# Fitting a minibinder to glucose-1-phosphate thymidylyltransferase

This site on a gammaproteobacterial glucose-1-phosphate thymidylyltransferase mixes prolines, tyrosines and small aliphatic side chains with charged residues and exposed backbone. A binder has to cover the nonpolar surface without stranding the polar groups away from water or a partner.

Target sequence: MILAAGRGERLRPLTDTTPKPLLKAGEKRLIEYHLFNLAQAGFEEVVINVAWLGQQIMSALGDGSKYNLKIIYSNERNQMLETGGGIYHALPLLGEAPFLVVNADVWTDYPLAKLYDFPLEDKAHLVLVNNPGHHALGDFALDSGRLVESGDKLLTYSGLGVYSSEFFVNYQPGKYPLAPMIKAYIVENQISGELFSGQWADIGTRQRLNDLNVFLSHI

Starting binder, 87 residues: SIDADYDDLTPEEKADREDGFLDQLYTRLHNAAENADSSEKARQVRSVLESIVAEFPEDRRERFDDLFDFVDERIEELEREEAERGR

Computed backbone of the complex, before any changes:
Amino acid sequence: MILAAGRGERLRPLTDTTPKPLLKAGEKRLIEYHLFNLAQAGFEEVVINVAWLGQQIMSALGDGSKYNLKIIYSNERNQMLETGGGIYHALPLLGEAPFLVVNADVWTDYPLAKLYDFPLEDKAHLVLVNNPGHHALGDFALDSGRLVESGDKLLTYSGLGVYSSEFFVNYQPGKYPLAPMIKAYIVENQISGELFSGQWADIGTRQRLNDLNVFLSHI
Amino acid sequence: SIDADYDDLTPEEKADREDGFLDQLYTRLHNAAENADSSEKARQVRSVLESIVAEFPEDRRERFDDLFDFVDERIEELEREEAERGR
Repeated sequence: MILAAGRGERLRPLTDTTPKPLLKAGEKRLIEYHLFNLAQAGFEEVVINVAWLGQQIMSALGDGSKYNLKIIYSNERNQMLETGGGIYHALPLLGEAPFLVVNADVWTDYPLAKLYDFPLEDKAHLVLVNNPGHHALGDFALDSGRLVESGDKLLTYSGLGVYSSEFFVNYQPGKYPLAPMIKAYIVENQISGELFSGQWADIGTRQRLNDLNVFLSHI
Repeated sequence: SIDADYDDLTPEEKADREDGFLDQLYTRLHNAAENADSSEKARQVRSVLESIVAEFPEDRRERFDDLFDFVDERIEELEREEAERGR
């Protein structure tokens, strides 16, 4: 699943008329890097949730045939469901097997093939990165492939993770965040993870979009 | 971040969470504290509970007050058991 329902508030006024996933960085739109990388990793189907300017996303990406994918849209329309609620709403499209979640506002060279048919034994497996300057405190510590809430060094969640459908058991339809759910499972020792030391950026501001464009011009 | 669009919300905008979601968090944290096998684990549950509740507006926090009491009692119970085993 690609998470593409965000408003892009910090990229206004640019995101008033263009949804953040369709903003250009180098030769592609931000979301198209994920579509290309998912197809190369062997994924055949992708669910994309949409809300803010969702019709533009659906019109631009189509059925996914031009990316060698089948794209299924989870249209949230006026529901503003947040990350946890948005994934829950898409569960009928995702099926009962483990599924990869990718945040659309992330750019990374993480090899997604590592997560294709990932042998998930926990509620989730999360990819962590070293803390960027704008998130210096981090989210979680990593101890021998296990996420823990605290430790010597907190790391940042990359926006890449494999989730079990069981992660959402007993939750309800509605508007709610993902982070508290992860924290509750961490304290039960049910989240595995890894550190990725390659290239990663979360494109939340105009400056970070500009920095990504500079980076892409040199590779 | 984990909830990038959520993190950009004001405390007031965050207050519009569903009651069913909060009840499910309550149940999971209660079970985690009940099933804790050490005072250290129960203290980790306490820390997570504090972190989660701090994001809620004040009128939503009250529903967790008895869970804080339960977790604190659970910590004390486990500390007594550990002191007896320390023997």

All structures and outcomes here are computed, and none has been measured.

The starting binder's N-terminal segment lies against target L178 and A179, its third helix covers the patch around target Y171 and P180, and its fourth runs past target K183 and V187. Every swap is in the binder, and each mutant is compared with the working design, the best so far.

## F21L and A32H

Binder F21 nestles among target Y171, Y176, P177, P180 and M181, while A32, further along helix 3, grazes target V187 and E188. With both swapped, the modelled interface deteriorates sharply. Leucine loses P180, and although histidine hydrogen-bonds to the V187 backbone, binder K41 and V45 let go of that residue. An underfilled patch or crowding at position 32 could be responsible.

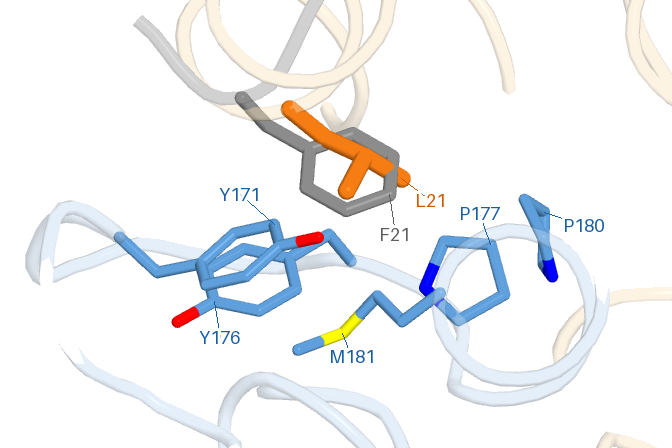
F21L, with the old side chain gray, the new one orange, and target Y171, Y176, P177, P180 and M181 blue. Throughout, dashed lines are the polar contacts of just the one model drawn; the discussion ignores those that don't recur across predictions.

## V45I

In helix 4, binder V45 rests on target V187. Predicted affinity is essentially unchanged with isoleucine, and the swap is not kept. The contact stays the same, so the extra carbon probably finds little to bury.

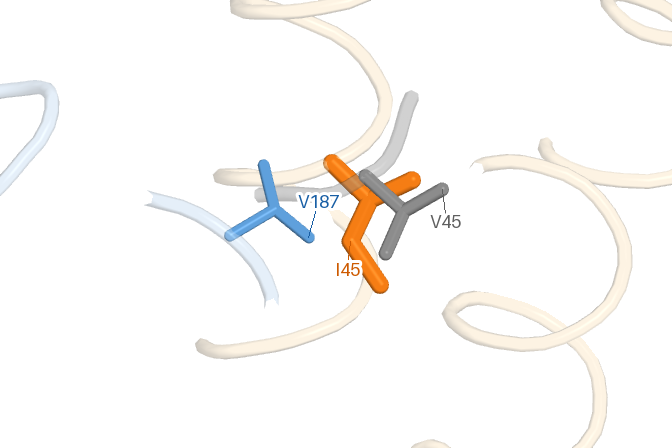
V45I beside target V187.

## E18Q and V48K

Binder loop residue E18 touches target G174, and V48 in helix 4 meets target E149, K183 and V187. This pair is expected to reduce affinity greatly, and no reliable pose emerges. I suspect the lysine, which would bring a long, positive side chain close to K183.

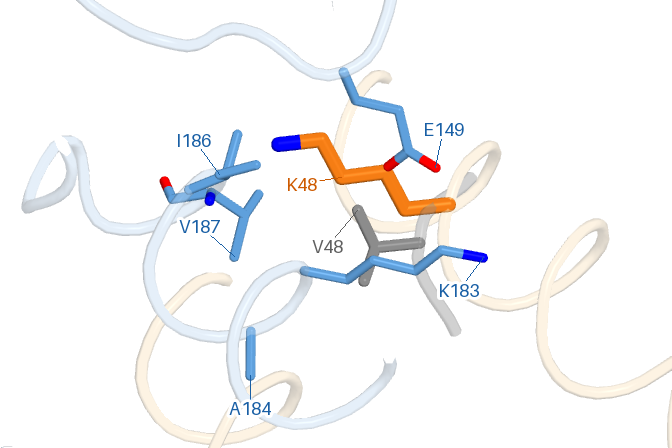
V48K laid onto the earlier pose, near target E149, K183 and V187.

## L25Y and A32Y

Tyrosines replace binder L25, which leans on target P180, and A32, at the edge of target V187 and E188. The modelled interface deteriorates severely, leaving the binder's placement uncertain. Either ring may be too bulky for this face of helix 3.

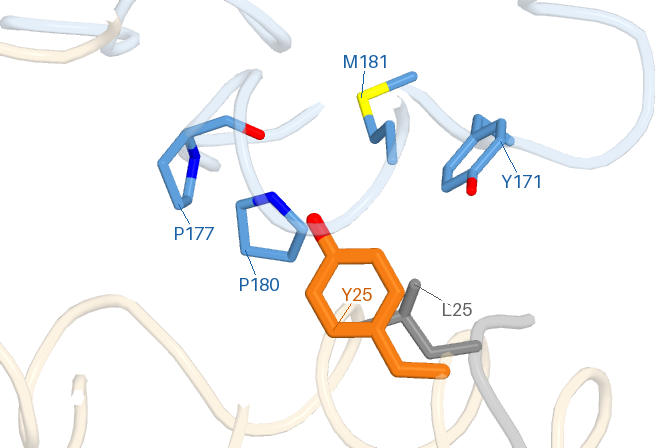
L25Y with target Y171, P177, P180 and M181.

## D5N and K41I

Binder D5 in helix 1 skims target G6, R7 and G8, while K41 in helix 4 hydrogen-bonds to the backbone of target V187. Expected affinity hardly moves, so the working design stands. In a shifted pose, N5 meets target Q79, I41 has no lasting partner, and binder I2 loses target D139, F140 and Y157. New contacts from binder Y6 may offset the losses.

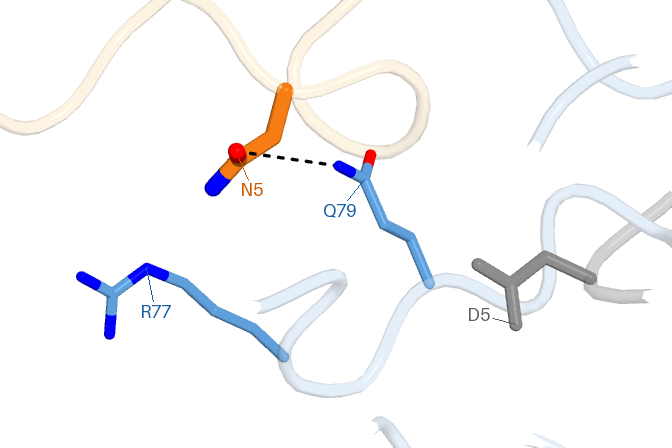
D5N near target R77 and Q79, with the old binder laid onto the new pose.

## E18K

This swap reverses the charge of binder E18, which lies against target G174. The modelled interface is about as good as before, and glutamate stays. Lysine keeps the G174 contact, suggesting that charge matters little here.

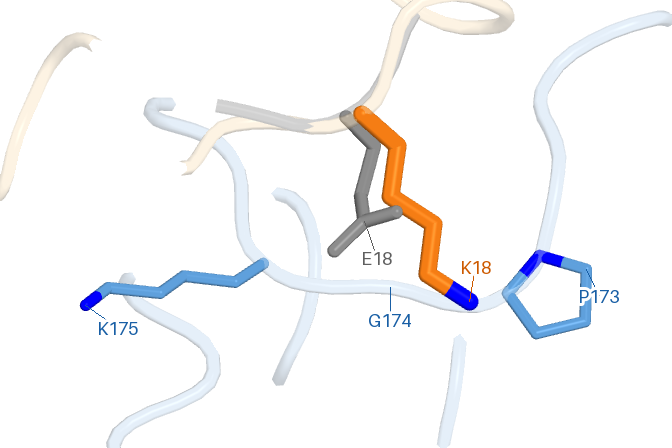
E18K beside target P173, G174 and K175.

## Q24E and V48A

Binder Q24 in helix 3 lies on target N170 and Y171, and V48 sits among target E149, K183 and V187. Together the swaps are expected to enhance affinity, and both enter the working design. E24 keeps its neighbours, while A48 retains only E149. Binder Q44 and S47 now reach E149 too, and I52 gains target A184. The smaller side chain may let helix 4 settle better, though Q24E could also contribute.

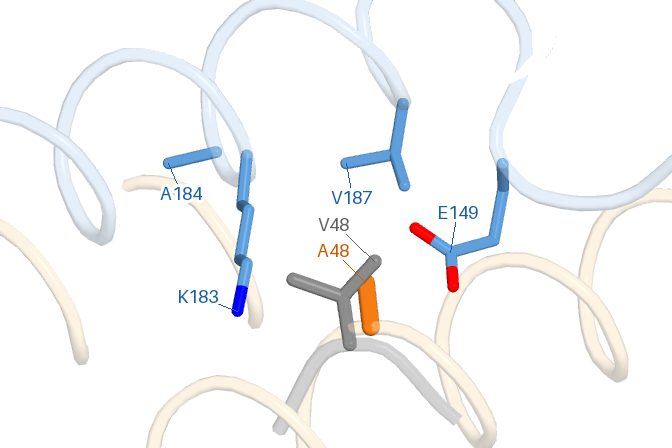
V48A among target E149, K183, A184 and V187.

## A32R and A48S

Two binder alanines change: A32, brushing target V187 and E188, and A48, against target E149. Predicted affinity falls steeply, with no dependable pose to inspect. Arginine could in principle pair with E188, but its bulk, or the cost of burying the serine hydroxyl, may outweigh that.

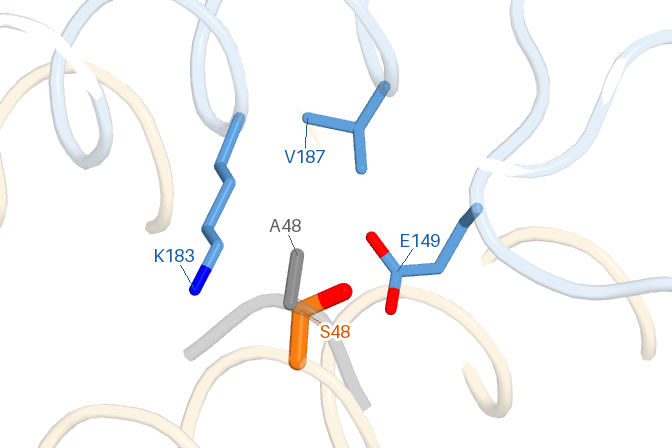
A48S laid onto the earlier pose, near target E149, K183 and V187.

## D3M and R28E

Binder D3 hydrogen-bonds to the backbone of target L178 and A179. In helix 3, R28 hydrogen-bonds to target Y185 and forms a salt bridge with target E188. Replacing both is expected to reduce affinity drastically, and the binder cannot be placed reliably. Either loss is plausible: methionine cannot cap the start of a target helix as aspartate can, and glutamate would face a like charge.

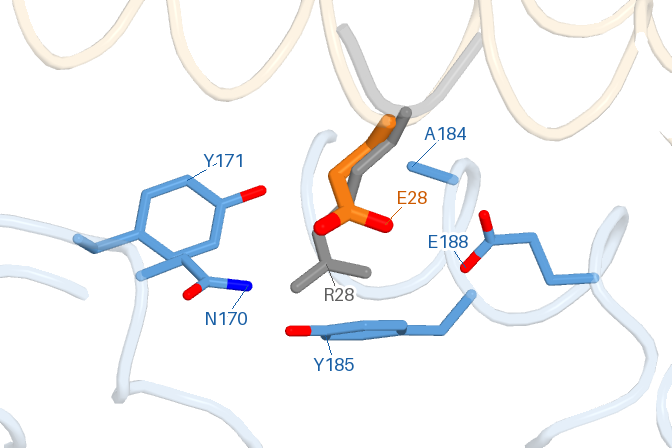
R28E with target N170, Y171, A184, Y185 and E188.

## F21Y

A hydroxyl is added to binder F21, whose ring now contacts target Y171, Y176, P177 and M181. The modelled interface deteriorates badly, and no convincing pose remains. This swap acts alone, so the likely reading is that the patch has neither room nor a partner for a polar tip.

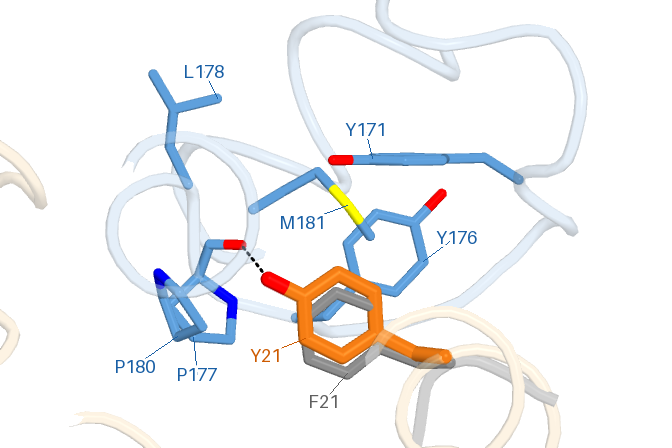
F21Y among target Y171, Y176, P177, P180 and M181.

## D7A

Binder D7 in helix 1 makes no persistent contact with the target. With alanine the modelled interface improves, and the swap is carried forward. A7 only grazes target Q79, but binder D5 gains a hydrogen bond to Q79, Y6 reaches target G174, and R17 bonds to the backbone of target P173. Removing a charge from this acidic stretch may help it settle, an indirect effect.

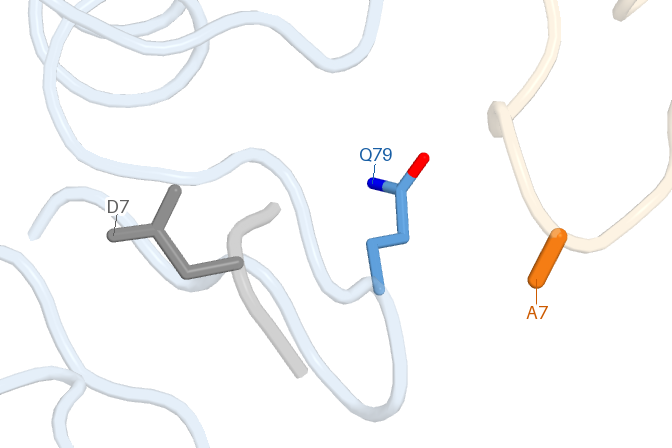
D7A near target Q79, with the old binder laid onto the new pose.

## R17L and E82D

Binder loop residue R17 holds that bond to target P173, whereas the binder's E82, in helix 5, has no stable target contact. The mutant is expected to enhance affinity and becomes the working design. L17 lightly touches target K175, Y176 and P177, and D82 remains unengaged. The pose shifts, bringing binder I2 against target Y157, L178 and A179. That repacking may explain the gain, which cannot be assigned to either swap alone.

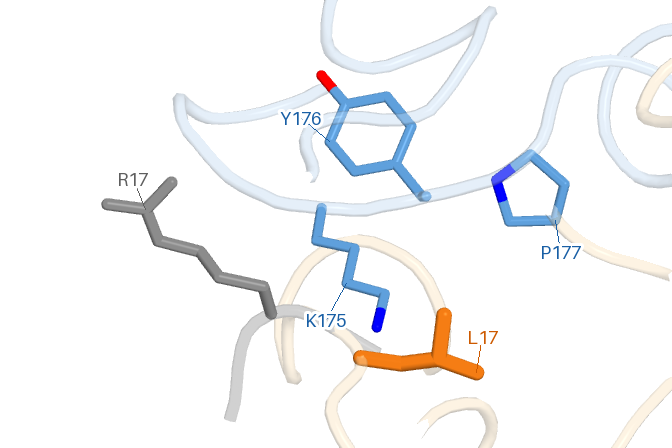
R17L near target K175, Y176 and P177, with the old binder laid onto the new pose.

## R28P and A48H

Binder R28 lies along target Y185 and pairs with target E188, while A48 now touches target V187. Here the modelled interface deteriorates greatly. The binder moves, placing P28 against target N170, Y171 and Q172 and H48 against target Y171, Y185 and E188, and binder D8 loses its salt bridge to target R10. Proline probably strains helix 3 as well as removing the charge, and histidine may be too large for the original seat.

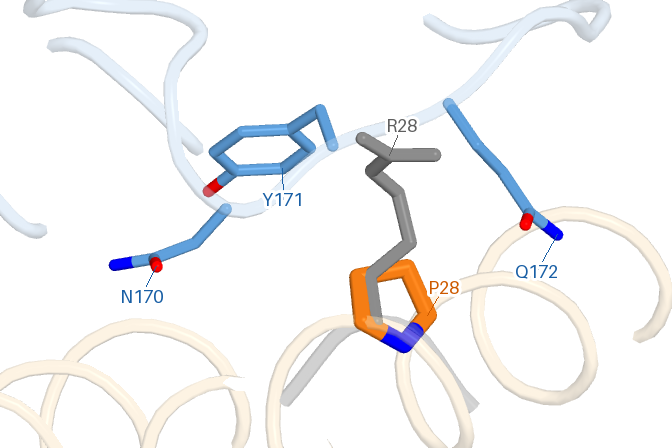
R28P near target N170, Y171 and Q172, with the old binder laid onto the new pose.

## L17E and K41R

Binder L17 skirts target K175, Y176 and P177, and K41 no longer has a regular target partner. These swaps are expected to reduce affinity. Neither new side chain engages the target steadily, and binder E18 loses its backbone hydrogen bond with target K175 and its contact with Y176. Another carboxylate may unsettle this already acidic binder loop, although K41R cannot be excluded.

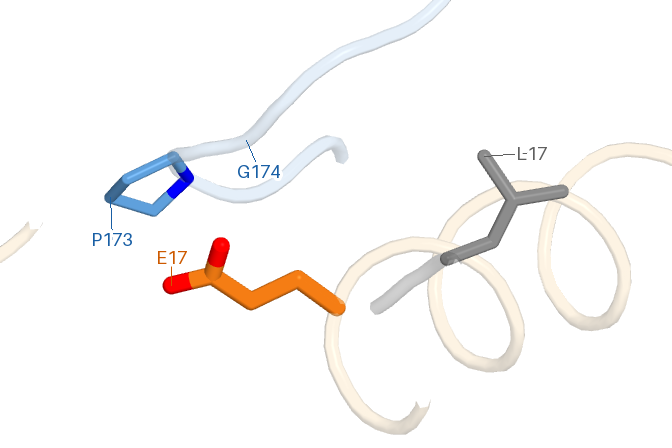
L17E near target P173 and G174, with the old binder laid onto the new pose.

## L9F and E18D

Both positions lie in binder loops: L9 touches target M80, and E18 rests on target G174 and Y176 while bonding backbone to backbone with target K175. The modelled interface deteriorates. F9 adds target E82 and D18 hydrogen-bonds to target Q172, but D18 loses Y176, binder I52 loses target A184, and binder E55 parts from target P180 and K183. The local gains may come at the expense of helix 4.

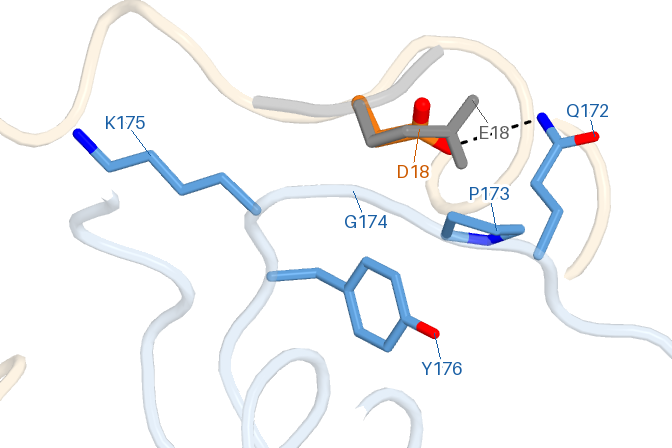
E18D beside target Q172, G174, K175 and Y176.

## The resulting design

The best design carries D7A, R17L, Q24E, V48A and E82D. Its interface is modelled with confidence, and its predicted affinity is far better than at the start.

Final sequence: SIDADYADLTPEEKADLEDGFLDELYTRLHNAAENADSSEKARQVRSALESIVAEFPEDRRERFDDLFDFVDERIEELEREDAERGR

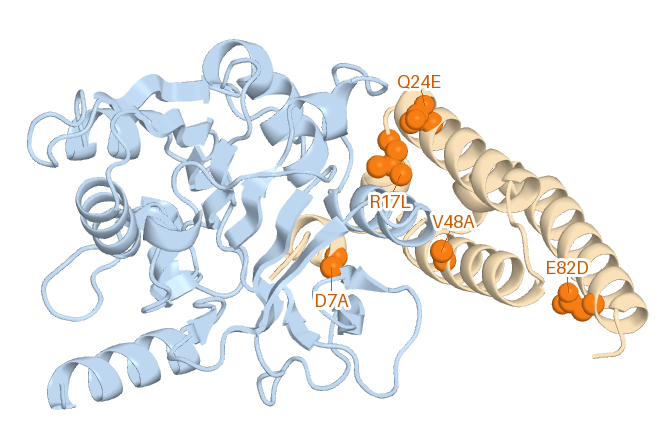
The final complex, with the target pale blue, the binder pale orange and the changed side chains as orange spheres.

## What this target wants

The predictions favor phenylalanine at binder position 21, against target Y171, Y176, P177, P180 and M181, with nonpolar binder L25, I52 and F56 also covering P180. At the N-terminus, the favored design has a hydrophobic I2 against target F140 and Y157, a D3 carboxylate capping the backbone of target L178 and A179, and an aromatic Y6 on target P177. Complementary charges join binder D8, R28 and E55 to target R10, E188 and K183, respectively.

The predictions also favor alanine over aspartate at binder position 7 and, on the evidence of paired swaps, alanine at 48 and leucine at 17. Isoleucine at 45 and lysine at 18 are tolerated without benefit.

The clearest thing to avoid is tyrosine at binder position 21. Bulk at 25 or 32, polar or large residues at 48, an acid at 17, and replacement of D3 or R28 also look unfavorable, though each appears only alongside another swap.